# Editing a nanobody against a Bacteroides nordii protein

The target was the T9SS type A sorting domain-containing protein of Bacteroides nordii, possibly just one domain.

Target sequence: MNENEEPQNEESWNDKLSRNKVNIYPNPVRTELVVSISELPEPGYGQLIMFDMEGQQMYKGDVTTTYTIVQMESFETGVYIMKLMFGEQQSIWKIIKK

Starting nanobody, numbered sequentially: QVQLVESGGGLVQPGGSLRLSCAASGFTFSSTIMSWVRQAPGEGFEWVSSIYPGGSIYDGDSAKGRFTTSRDDAKNTLYLQMSNLQPEDTGVYYCATDFEDGPGQYRLSWGQGTQVTVSS

Every structure, and every gain, loss or tie in binding, was computed rather than measured.

## Round 1: phenylalanine 29 to isoleucine, aspartate 101 to proline, glutamine 105 to asparagine

Our first template was the starting nanobody. Its Phe29, in CDR1, had no lasting target contact. In CDR3, Asp101 formed a salt bridge with target Arg19, and Gln105 hydrogen-bonded to target Asn23 and the Ile24 backbone.

Relative to the template, this variant was predicted to bind worse. It could not be placed reliably. Perhaps the shorter asparagine fell short of its partners, but we could not separate the edits.

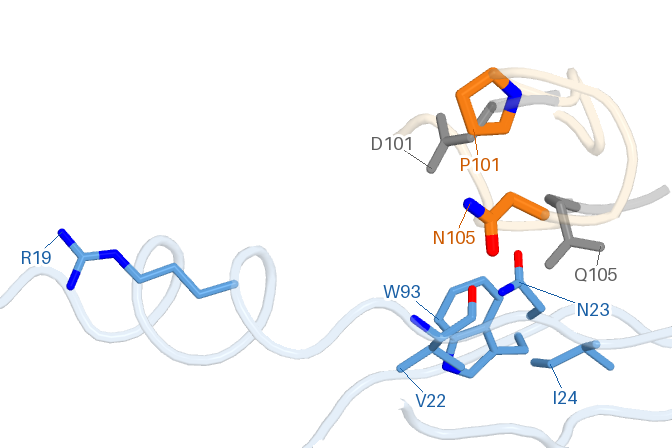
Asn105 and Pro101 near Arg19, Asn23 and Ile24, with old side chains gray, new ones orange and target residues blue. Only one of the repeated predictions is pictured each time, with dashes for its possible hydrogen bonds; the description keeps to bonds found in a majority of the models.

## Round 2: glycine 104 to alanine

The backbone of CDR3's Gly104 hydrogen-bonded to target Asn27.

With alanine, the binder was expected to bind less avidly, and no dependable pose emerged. The loop may have needed glycine's flexibility or lack of bulk.

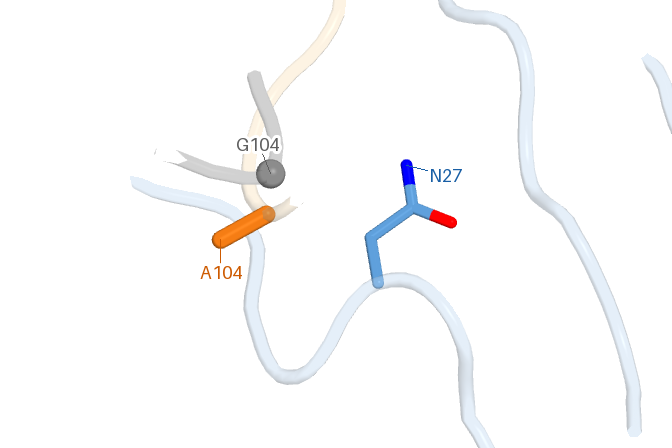
Glycine 104 to alanine beside target Asn27.

## Round 3: threonine 32 to asparagine, phenylalanine 99 to glycine, arginine 107 to phenylalanine

Thr32 in CDR1 and Phe99 in CDR3 had no regular partners. Arg107, also in CDR3, made salt bridges with target Glu11 and Asp15 and touched Trp13, Arg19 and Trp93.

These edits were predicted to be detrimental, and the pose became uncertain. Losing the salt bridges was one possible cause.

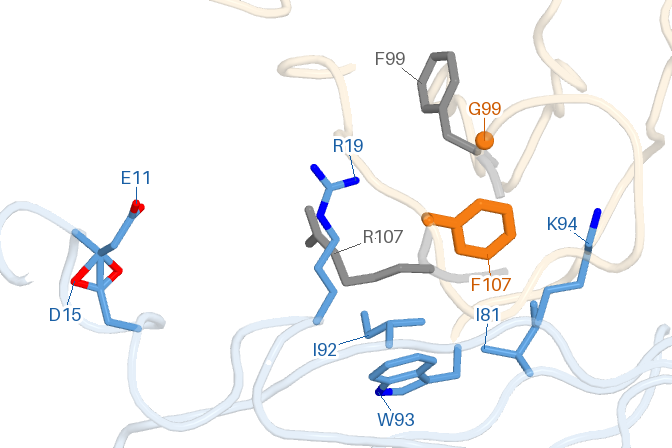
Phe107 and Gly99 with target Glu11, Asp15 and Trp93.

## Round 4: aspartate 98 to methionine, serine 109 to aspartate

Within CDR3, Asp98 paired with target Lys94, while Ser109 had no stable contact.

With both edits applied, predicted binding went down. Lacking a trustworthy pose, we could not tell which was responsible.

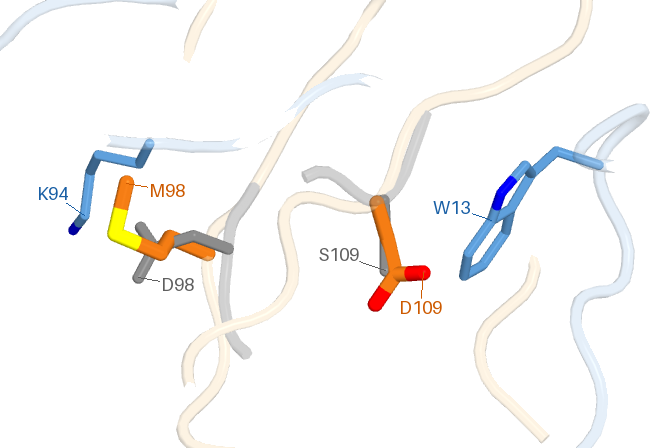
Met98 and Asp109, overlaid on the template's pose, near target Trp13 and Lys94.

## Round 5: isoleucine 57 to threonine, aspartate 101 to leucine

Ile57, in CDR2, did not engage the target; Asp101 held its salt bridge to target Arg19.

When the binder took on these edits, its modelled engagement was enhanced, and this became the template. The pose shifted, with Leu101 resting against target Trp93 and Thr57 still unengaged. Covering an aromatic ring may have been worth more than an exposed charge pair, though neither edit was tested alone.

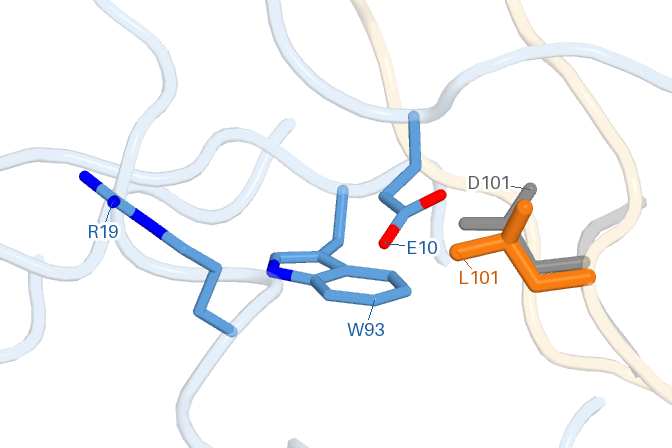
Aspartate 101 to leucine near target Arg19 and Trp93.

## Round 6: isoleucine 33 to glutamate, aspartate 98 to tryptophan, glutamate 100 to threonine

Of these CDR1 and CDR3 residues, only Asp98 had a steady partner, target Lys94.

This variant was predicted to bind better than the template, and we carried all three edits forward. In a shifted pose, Trp98 lay against target Ile81, Trp93 and Lys94, while Glu33 and Thr100 made no lasting contacts. Binder Leu108 gave up target Ile81 and Trp93. The broad indole plausibly suited these largely nonpolar strand surfaces, including lysine's hydrocarbon stem.

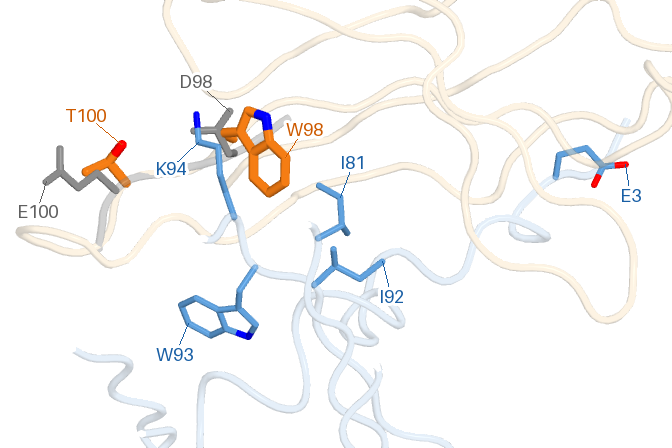
Trp98 and Thr100 with target Ile81, Ile92, Trp93 and Lys94.

## Round 7: leucine 101 to glycine, arginine 107 to phenylalanine

Both old residues touched target Trp93, and Arg107 also paired with target Asp15.

The edited binder was expected to bind far less avidly. Gly101 lost contact, while Phe107 met target Arg19 and Trp93 but could form no salt bridge. Either loss could have mattered.

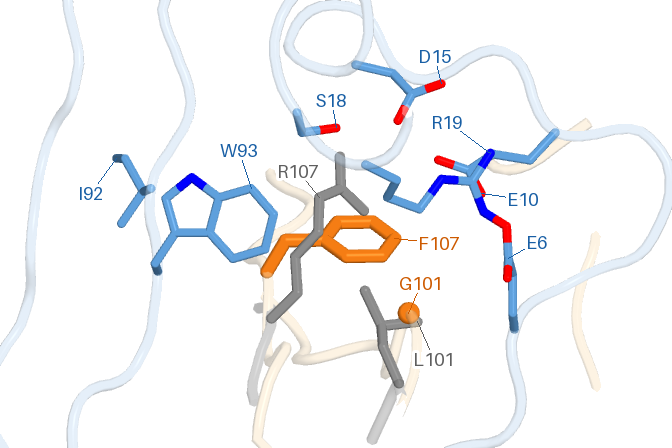
Phe107 and Gly101 near target Asp15, Arg19 and Trp93.

## Round 8: serine 31 to asparagine

Ser31, in CDR1, had no persistent target contact.

This edit was predicted to be roughly neutral, so the template stayed. Asparagine found no partner either, which probably explained the tie.

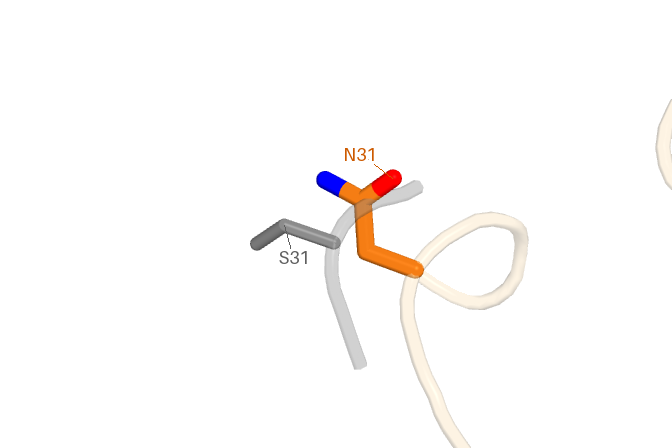
Serine 31 to asparagine, with no target residue close enough to draw.

## Round 9: tryptophan 98 to aspartate, leucine 101 to aspartate

Trp98 covered target Ile81, Trp93 and Lys94, and Leu101 also leaned on Trp93.

With both aspartates restored, predicted binding went down steeply. Asp98 regained its salt bridge to target Lys94, but Asp101 only grazed Arg19 and Trp93. A charge pair apparently could not replace the nonpolar contact.

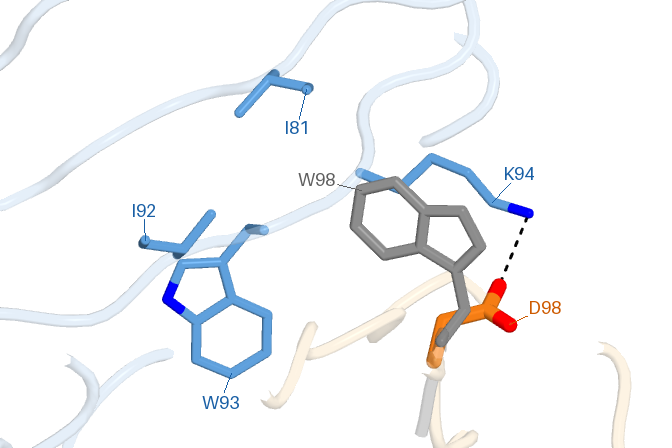
Tryptophan 98 to aspartate beside target Ile81, Ile92, Trp93 and Lys94.

## Round 10: phenylalanine 99 to glutamate

Phe99 sat in CDR3 without a consistent target partner.

With glutamate, computed engagement was enhanced, giving us a new template. Glu99 had no steady contact either; the pose moved, and binder Arg107 lost its salt bridge to target Asp15. The contacts did not explain this gain.

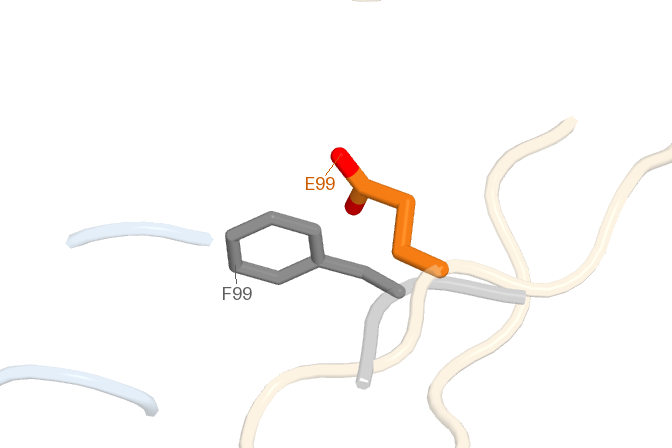
Phenylalanine 99 to glutamate, with no target residue within drawing range.

## Round 11: glutamine 105 to serine, leucine 108 to valine

Gln105 hydrogen-bonded to target Asn23 and Ile24. Leu108, in CDR3, touched target Ile92 and shared a backbone hydrogen bond with it.

Relative to the template, this variant was predicted to bind far worse, and it had no reliable pose. As in round 1, a shorter residue 105 may have lacked reach, though again it did not change alone.

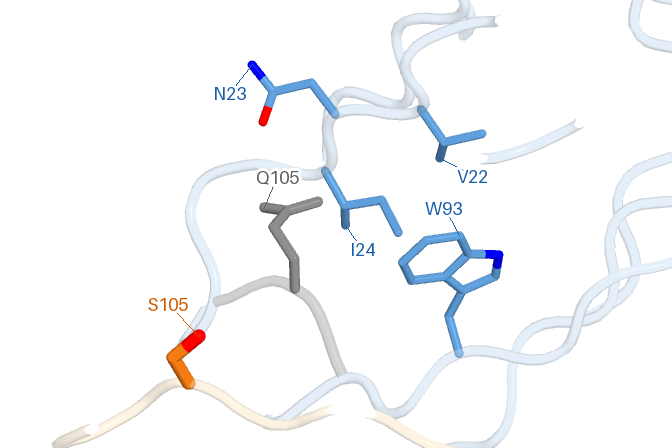
Glutamine 105 to serine, overlaid on the template's pose, near target Asn23 and Ile24.

## Round 12: threonine 32 to asparagine, proline 53 to serine, serine 56 to arginine

None of these CDR1 and CDR2 residues held on to the target.

The variant was expected to bind about as avidly as the template, which we kept. The pose shifted, but the replacements stayed unengaged, suggesting that these positions contributed little.

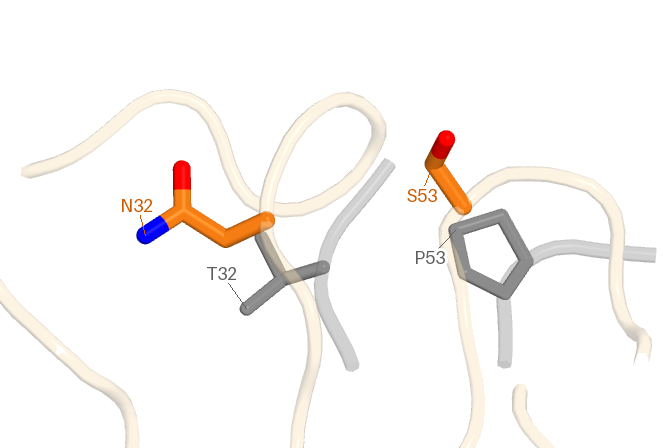
Asn32 and Ser53, with no target residue near enough to show.

## Round 13: serine 56 to arginine

Here the uninvolved Ser56 of CDR2 changed alone.

This was predicted to be about neutral and was not retained. Even arginine's long side chain found no lasting partner.

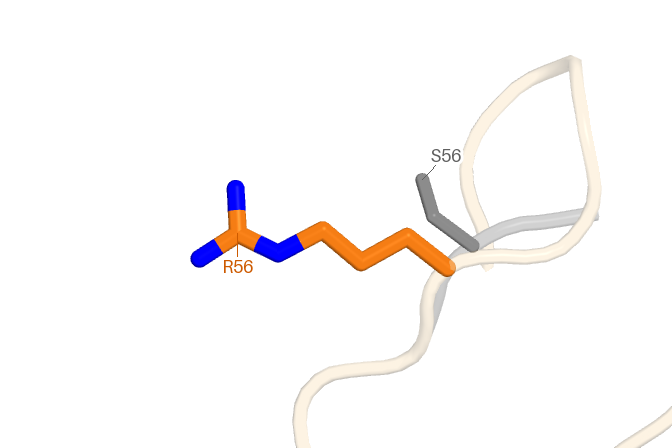
Serine 56 to arginine, too far from the target for any of it to be drawn.

## Round 14: tryptophan 98 to serine, arginine 107 to glycine

By now Trp98 spanned target Ile81, Ile92, Trp93 and Lys94, while Arg107 hydrogen-bonded to target Ser18 and touched Trp93.

With these edits, predicted binding fell sharply. In an altered pose, Ser98 hydrogen-bonded to target Lys94, Gly107 made only glancing contacts, and binder Glu99 paired with target Arg19. The new polar links seemingly could not replace two large side chains.

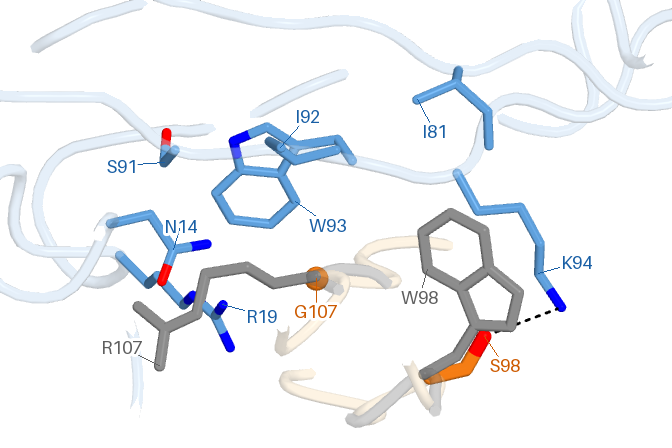
Gly107 and Ser98 near target Arg19, Ile92, Trp93 and Lys94.

## Round 15: tryptophan 98 to aspartate, arginine 107 to methionine, leucine 108 to valine

Trp98 and Arg107 had those same contacts, and Leu108 held target Ile92.

Modelled engagement was impaired by this trio. The pose shifted: Asp98 paired with target Lys94, and Met107 kept Trp93 but lost Ser18. Val108 preserved the backbone bond to target Ile92 and also touched Trp93 and Lys94. Losing the indole was a plausible cause.

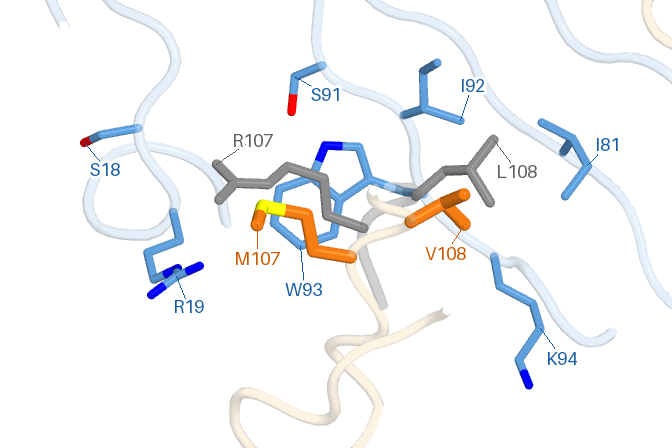
Met107 and Val108 near target Ser18, Ile92 and Trp93.

## Round 16: tryptophan 98 to aspartate

This edit alone removed the ring spanning target Ile81, Ile92, Trp93 and Lys94.

The variant was predicted to bind far worse than the template. Asp98 offered only the salt bridge to target Lys94, and binder Phe45 left target Ile92 as the pose moved. This isolated tryptophan's advantage, presumably its buried surface. The milder loss in round 15 hinted that the accompanying edits had partly compensated.

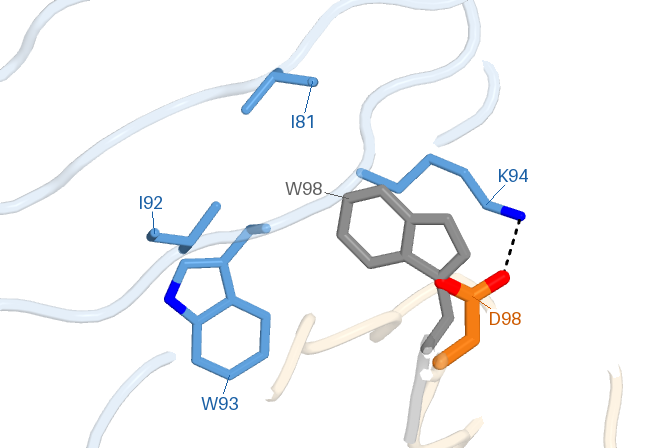
Tryptophan 98 to aspartate against target Ile81, Ile92, Trp93 and Lys94.

## Round 17: leucine 108 to tyrosine

Leu108 met target Ile92 through both close contact and a backbone hydrogen bond.

With tyrosine, the binder was expected to bind far less avidly, and no credible pose was found. Since valine had fitted in round 15, the ring may have been too bulky.

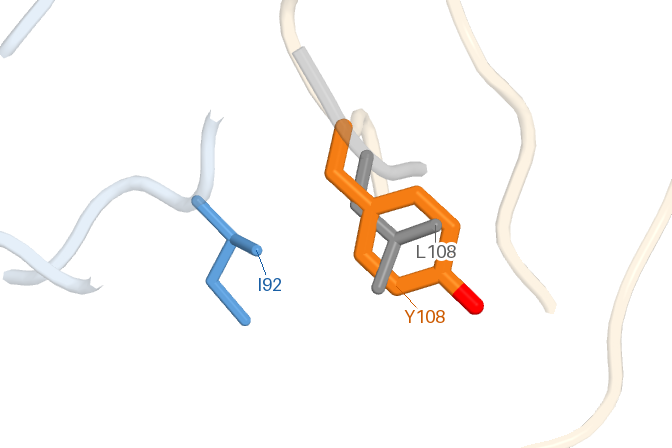
Leucine 108 to tyrosine beside target Ile92.

## The resulting design and the target's preferences

The best design came from round 10 and carried Glu33, Thr57, Trp98, Glu99, Thr100 and Leu101. It was predicted to bind far better than the start, with moderate confidence in its interface.

Final sequence: QVQLVESGGGLVQPGGSLRLSCAASGFTFSSTEMSWVRQAPGEGFEWVSSIYPGGSTYDGDSAKGRFTTSRDDAKNTLYLQMSNLQPEDTGVYYCATWETLGPGQYRLSWGQGTQVTVSS

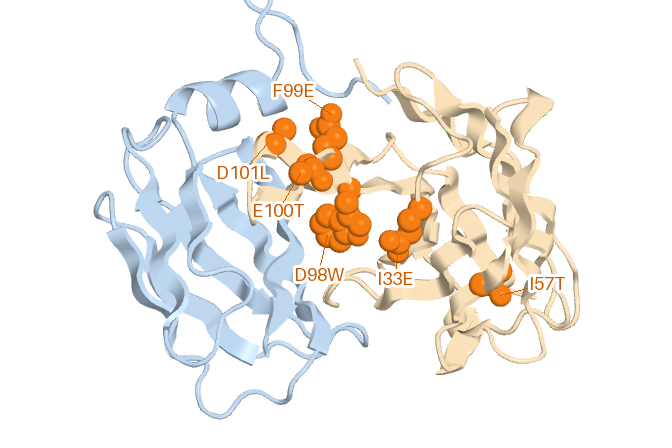
The final complex, with the target pale blue, the binder pale orange and changed side chains as orange spheres.

The predictions favored a CDR3 that covered target Ile81, Ile92, Trp93 and Lys94. The clearest preference was tryptophan at binder position 98; leucine at 101, against target Trp93, had support only from combined edits. Binder Tyr106 and Leu108 made backbone bonds to target Lys94 and Ile92, with 108 apparently needing a modest aliphatic side chain. Framework Phe45, Trp47 and Trp110, never edited, added nonpolar contact.

At the polar edge, the predictions favored keeping binder Gly104 by target Asn27, Gln105 by Asn23 and Ile24, and Arg107 by Ser18 and Trp93, although the latter two were never changed alone. They also preferred glutamate to phenylalanine at 99, for unclear reasons. They argued against alanine at 104, tyrosine at 108 and, above all, trading the tryptophan at 98 for a salt bridge.